# Side-chain changes in a minibinder against a short-chain dehydrogenase

The starting design was a helical, 69-residue minibinder that rested mainly through its second and fourth helices on a short-chain dehydrogenase from Photobacterium damselae. All structures and binding outcomes here were computed predictions, not laboratory measurements.

Target sequence: MKLWRIPVLLIALLGTNLSVMAKDNHPIMYKGVYTVGFEVNAFTPCNDTKDYWLYSENDALADIDANLLDQIANGKGDEPYLSVYLEFDGVNEGKSDGDGFDGEYDGVINASKVRLSSKVIPNNCKIHSH

Starting binder: MSEIEKELERIIKENPRNAGLARFLLYLHKKVKEDELFRQMAEALKNGDPEVYARKKARLQKLLKEASQ

This is the structural model for those sequences.
């Protein structure tokens, strides 16, 4: 009769560990406007009031950046800020704990795959302006 | 490839968080060949120091405008 209680306690500990692991690192789809500039790598989600620092550990933004930077290089840009509408898979890594370039943002998103880029923002995507 | 361009490419590889800014500087260096200014801005990227970076930004913007004649 006593042996059953000891195994149940061990199973409960393993169960709690599995539950915690299931919540992390899953990419979700984001839709919104990506802005590039001198000190800006900003993402503003559609229909939201928050702004995020956007980067890609696996370099998924490289072609997007190259296209925007070619426009800056050929333009008159005193303060070249160029924007593009994106749909991408990414992970919200939370708010930065430092005073770095991402420190003024509501959070940091790590993009893993860009699914769509467009110069035209869809009508159902409201972008806040502050 | 110049020494500052090598440093910017190193930052791109080693600091994904700020790689977009380093790539931005690498592209602009093609228009403005002021290696000391770009070195100072690259050091600010490497150190995660937006205040130093912002101070150098105004100088770079002026040079970029002059180069766009």
């Amino acid at each position: 009769m006593k042996l059953w209680r000891i195994p149940v306690l061990l199973i409960a500990l393993l169960g709690t560990n599995l539950s915690v692991m299931a919540k992390d690192n899953h990419p979700i789809m984001y839709k919104g406007v990506y802005t590039v500039g001198f000190e800006v790598n900003a993402f503003t989600p559609c229909n939201d009031t928050k702004d995020y620092w956007l980067y890609s550990e696996n370099d998924a933004l490289a072609d997007i950046d190259a296209n925007l930077l070619d426009q800056i290089a050929n333009g008159k840009g005193d303060e070249p800020y160029l924007s593009v509408y994106l749909e991408f898979d990414g992970v919200n890594e939370g708010k930065s704990d430092g005073d770095g370039f991402d420190g003024e943002y509501d959070g940091v998103i790590n993009a893993s795959k860009v699914r769509l880029s467009s110069k035209v923002i869809p009508n159902n995507c409201k972008i806040h302006s502050h | 490839m110049s020494e500052i361009e090598k440093e910017l490419e190193r930052i791109i590889k080693e600091n994904p968080r700020n790689a977009g800014l380093a790539r931005f500087l690498l592209y602009l260096h093609k228009k403005v060949k002021e290696d000391e200014l770009f070195r100072q801005m690259a050091e600010a990227l490497k150190n995660g120091d937006p205040e130093v970076y912002a101070r150098k930004k105004a100088r770079l913007q002026k040079l970029l405008k002059e180069a766009s004649q």

Binder residues F24, L28, Y53, K57, L60, Q61 and L64 gathered around F38 in a target loop. Helix 2 also ran along the target helix bearing D65, L69 and A73. From a binder loop, R17 formed salt bridges with target E93 and D102, while binder L21, L45, P50 and Y53 met target F101.

## 1. L21F and G48Y

Together, L21F and G48Y were predicted to be harmful. In helix 2, L21 had touched target E39, W53 and F101; phenylalanine kept E39 but traded the others for F38. The new loop tyrosine lay against target D99, G100 and F101 and hydrogen-bonded to E104. Those additions may not have repaid the losses at position 21, although either change could have been responsible.

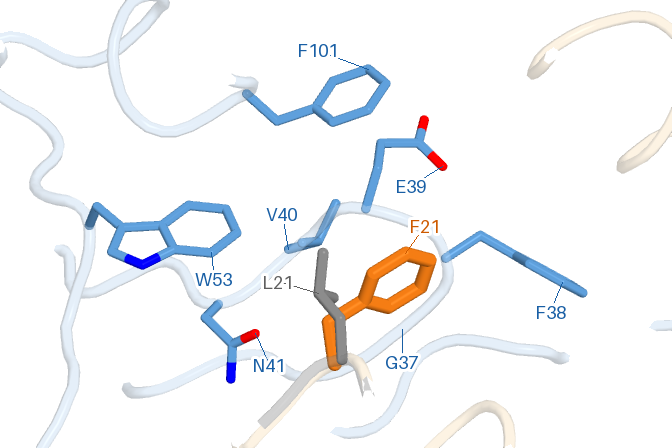
L21F, with the old side chain in gray, the new one in orange, and target residues including F38, W53 and F101 in blue. Each close-up shows one of several predicted models, with close polar atoms joined by dashes; only those that persist from model to model count as bonds in the text.

## 2. Y53R

The modelled interaction got much weaker with Y53R. From helix 4, the tyrosine had hydrogen-bonded to the backbone of target F38 and nestled against F38, E39 and F101. With arginine, the binder could not be placed reliably. A flexible, charged side chain was probably a poor substitute for a ring between these aromatic residues, even with an acid nearby.

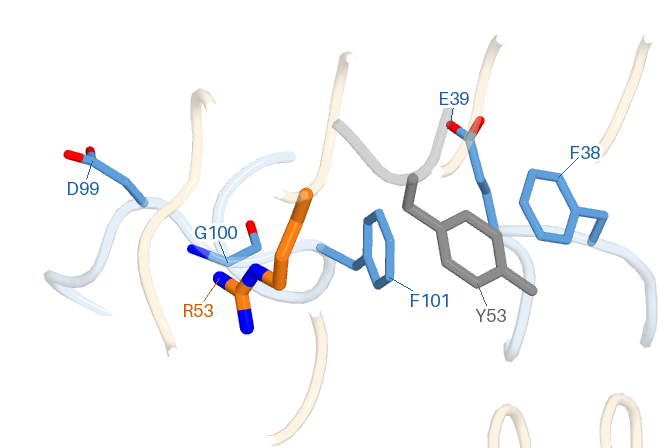
Y53R beside target F38, E39 and F101.

## 3. L21A and F24L

Pairing L21A with F24L in helix 2 was predicted to be very harmful. In the template (the best design so far), L21 reached target W53 and F101, while F24 contacted target G37, F38, L69 and I72. The new design had no dependable docking position. Lost hydrophobic bulk was a plausible cause, but this pair could not show which position mattered.

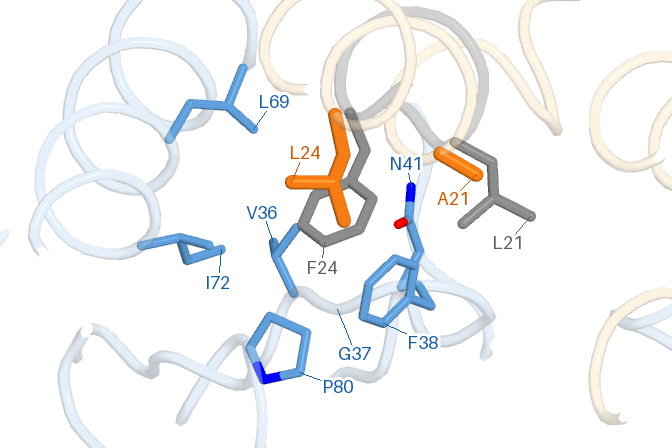
F24L and L21A near target F38, N41, L69 and I72.

## 4. G20N and Y27R

With G20N and Y27R, the modelled interaction got much stronger. G20 had only grazed the target, whereas asparagine hydrogen-bonded to target D65. Farther along helix 2, Y27 had rested on target A66 and L69; arginine kept the L69 contact and added a salt bridge to D70. Binder R23 lost its own bridge to target D65.

Both new side chains seemed suited to the acidic target helix, so neither could take sole credit. This design became the template.

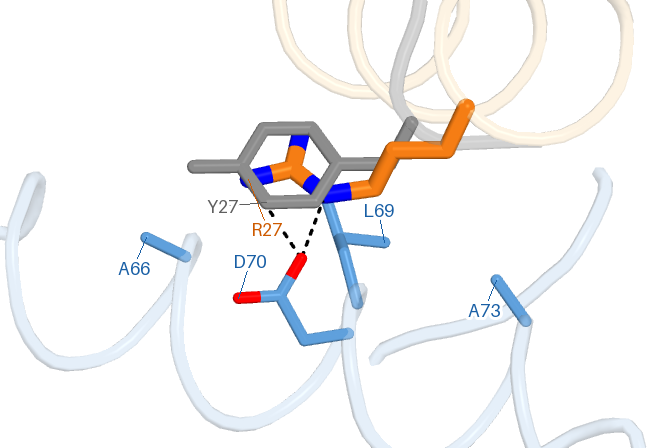
Y27R alongside target A66, L69, D70 and A73.

## 5. F24Y and Y53L

Combining F24Y with Y53L made the modelled interaction weaker. Tyrosine at 24 kept most of the phenylalanine's contacts but lost target G37. Leucine at 53 still touched target F38 and F101, but gave up E39 and the hydrogen bond to the F38 backbone. Either a hydroxyl added to a hydrophobic patch or one removed from a backbone partner could have explained the decline.

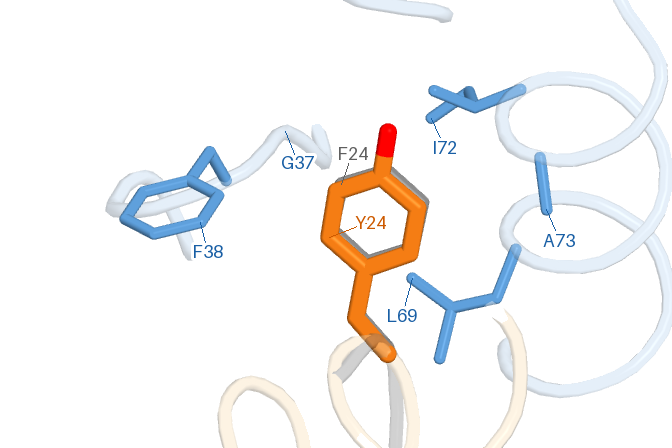
F24Y among target G37, F38, L69, I72 and A73.

## 6. R17I and N20M

The changes R17I and N20M were predicted to be very harmful, and no trustworthy bound arrangement emerged. Isoleucine could not reproduce the salt bridges from R17 to target E93 and D102, nor could methionine donate the hydrogen bond from N20 to target D65. Both put nonpolar groups where acids had found partners, which probably accounted for the result.

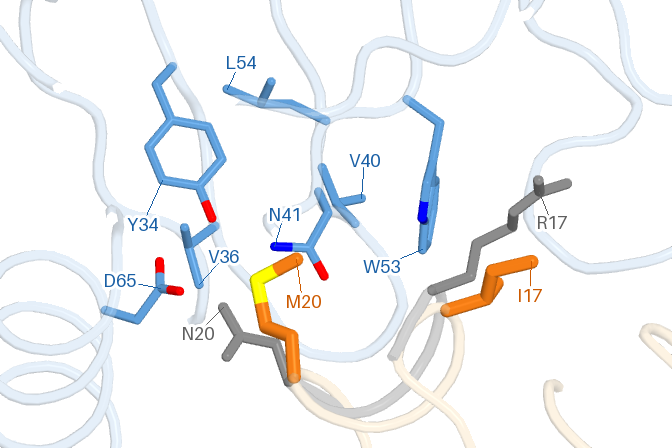
R17I and N20M laid onto the template's pose, near target Y34, N41, W53 and D65.

## 7. P16Q and R17H

A much weaker modelled interaction followed from P16Q and R17H. In this binder loop, proline had leaned on target Y55 and E57, while arginine stretched past target Y55 and V108 to the acids. The altered binder's position was uncertain. Histidine is shorter than arginine and mostly neutral, and losing proline may also have loosened the loop.

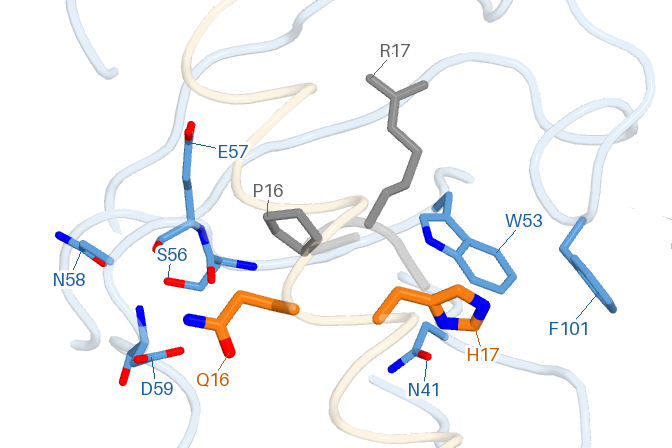
R17H and P16Q overlaid on the template's pose, with target W53, E57 and F101.

## 8. G48N and Y53I

The design carrying G48N and Y53I had a much weaker modelled interaction. Where glycine had made little contact, asparagine touched target G100 and hydrogen-bonded to the F101 backbone. Isoleucine at 53, like leucine earlier, kept target F38 and F101 but lost E39 and the backbone hydrogen bond. The pattern suggested that hydrophobicity alone could not replace this tyrosine.

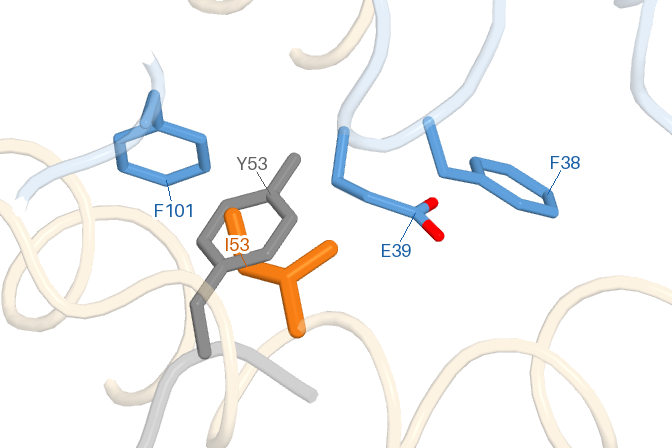
Y53I next to target F38, E39 and F101.

## 9. A44W

On its own, A44W was predicted to be very harmful. This helix 3 alanine had only brushed target F101, and the tryptophan design gave no reliable complex to inspect. The contacts did not explain the loss, though such a large ring may have crowded the interface or the binder's own helices.

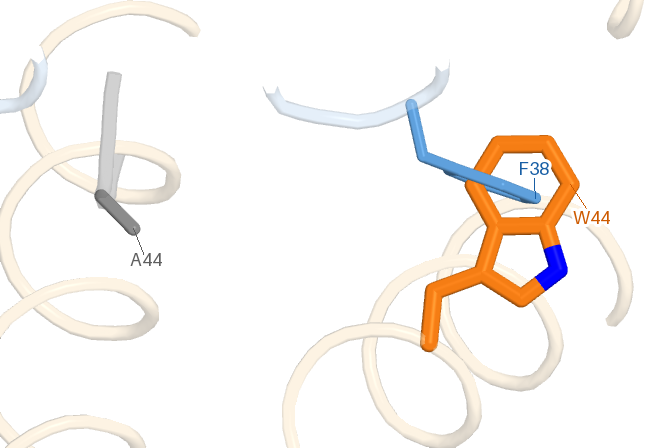
A44W superimposed on the template's pose, with target F38.

## 10. R17L and N18V

The modelled interaction got much weaker with R17L and N18V. Leucine preserved the backbone hydrogen bond to target W53 and the contact with Y55, but lost V108 and the salt bridges to E93 and D102. Valine settled against target F101, which N18 had scarcely reached, and binder N20 lost its hydrogen bond to target D65. The loop stayed docked, so the missing charge was a likely contributor.

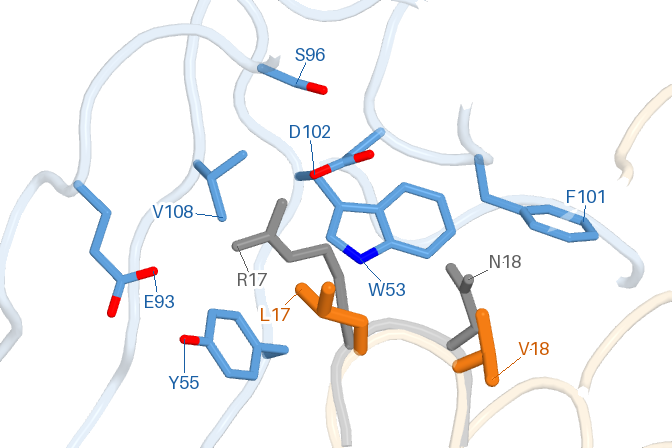
R17L and N18V with target W53, Y55, E93, F101 and D102.

## 11. R17A and R27Q

Introducing R17A with R27Q was predicted to be very harmful. The arginines had paired with separate acidic sites on the target, R17 with E93 and D102, and R27 with D70. Without them, the binder found no convincing placement. Neutralizing both probably removed important attraction, though their shares could not be separated.

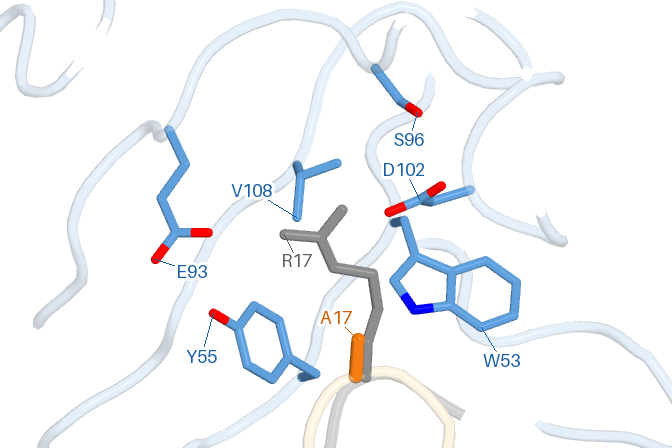
R17A near target Y55, E93, D102 and V108.

## 12. R27W

R27W alone left the modelled interaction much weaker. Tryptophan still touched target D70, but without the salt bridge or the L69 contact. Along the same helix, binder N20 lost its hydrogen bond to target D65, and binder F24 lost target G37 and I72. Arginine apparently offered both the charge and the slender shape that let helix 2 sit well.

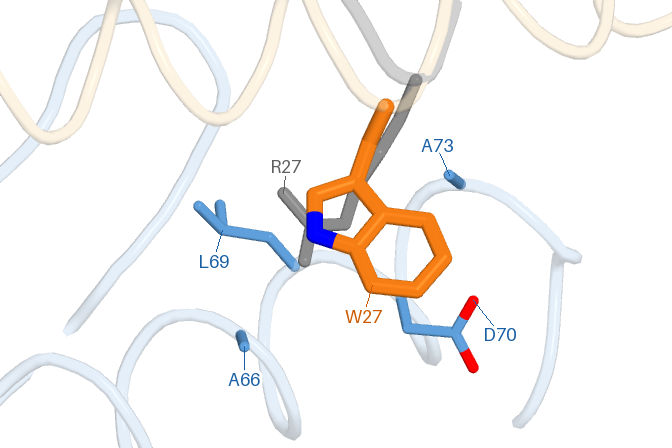
R27W beside target A66, L69, D70 and A73.

## 13. G48N and P50N

G48N with P50N was predicted to be harmless, leaving the modelled interaction about the same. N48 touched target G100, which glycine had only skimmed. In helix 4, N50 kept the proline's contacts with target G100 and F101 and added a hydrogen bond to the G100 backbone. That bond may merely have replaced one to water. Neither change was carried forward.

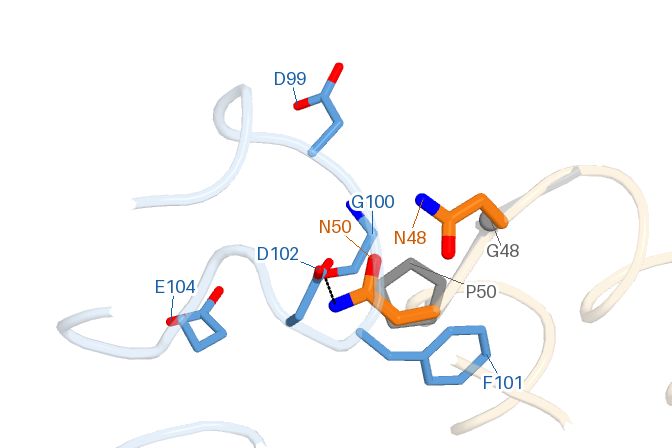
P50N and G48N by target D99, G100, F101, D102 and E104.

## 14. F24L

The single change F24L was predicted to be helpful and entered the template. Leucine held on to target F38, L69 and I72 while releasing G37 and A73. Binder N20 gained contact with target N41, and binder R23 with target L69, although binder L60 lost target F38. The smaller side chain may have let helix 2 settle more comfortably.

This cast suspicion on L21A in design 3, though that design also lacked N20 and R27.

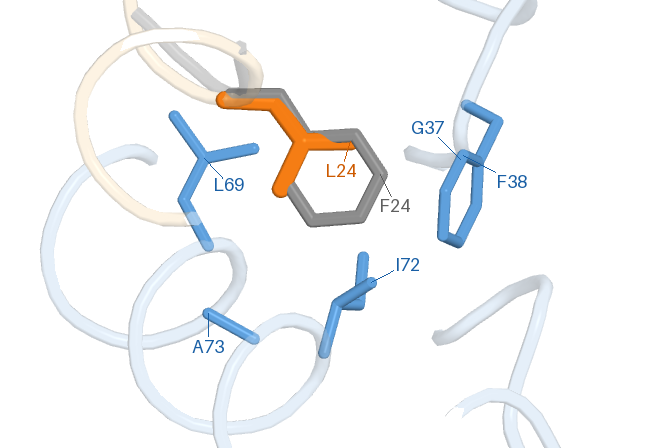
F24L amid target G37, F38, L69, I72 and A73.

## 15. K31I and P50V

The modelled interaction got stronger with K31I and P50V, and both were kept. In helix 2, K31 had touched target A73; isoleucine instead met target K76, as did binder L64. Valine retained the proline's contacts with target G100 and F101. Binder L60 regained target F38, while binder L45 lost target F101. Removing a positive charge near K76 may have helped, but neither change was tested alone.

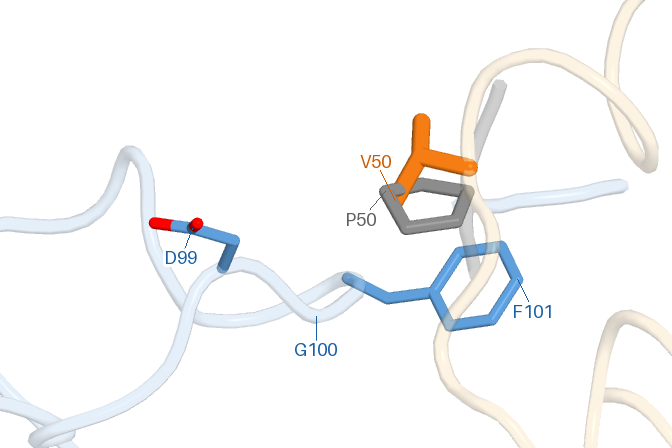
P50V against target D99, G100 and F101.

## 16. R17W and L24N

R17W together with L24N was predicted to be very harmful, and the binder's placement became unreliable. Tryptophan lacked the charge that had paired R17 with target E93 and D102. Asparagine put a polar amide where L24 had met target F38, L69 and I72. Both sites had probably lost the chemistry that suited them.

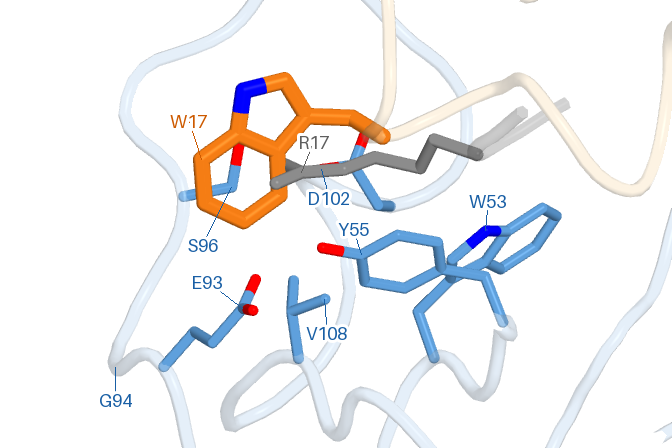
R17W with target W53, Y55, E93, D102 and V108.

## What the predictions favored

Design 15 was the best overall. It carried G20N, F24L, Y27R, K31I and P50V, and its modelled interaction was much stronger than at the start, with a confidently predicted interface.

Final binder: MSEIEKELERIIKENPRNANLARLLLRLHKIVKEDELFRQMAEALKNGDVEVYARKKARLQKLLKEASQ

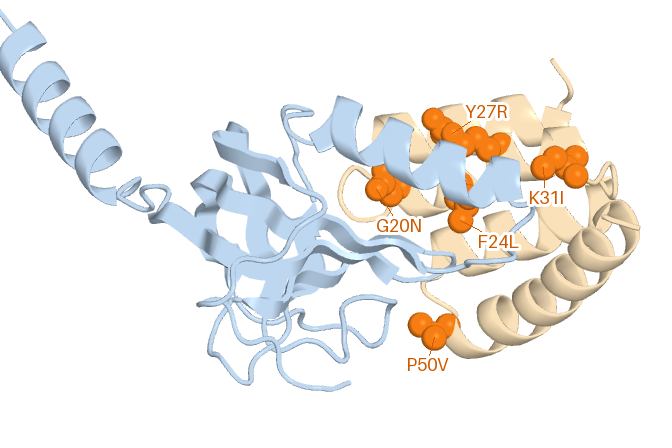
The whole final complex, with the target in pale blue, the binder in pale orange and side chains that differ from the start as orange spheres.

The predictions favored a hydrophobic center flanked by partners for the target's acids. At the center, binder L24, L28, L60 and L64 surrounded target F38, and binder L21 reached target W53 and F101. Binder position 53 did best as tyrosine, which supplied both a ring and a hydrogen bond to the target backbone. Around this center, the preferred binder residues were arginine at 17 for target E93 and D102, asparagine at 20 for target D65, and arginine at 27 for target D70. Isoleucine at 31 and valine at 50 were favored as a pair.

The predictions argued against replacing R17, R27 or Y53 in the binder, or putting tryptophan at 44. Resizing L21 and adding polarity at 24 also looked unfavorable, though these were seen only alongside other changes. Extra hydrogen bonds from binder positions 48 and 50 brought no net predicted gain in the designs that made them.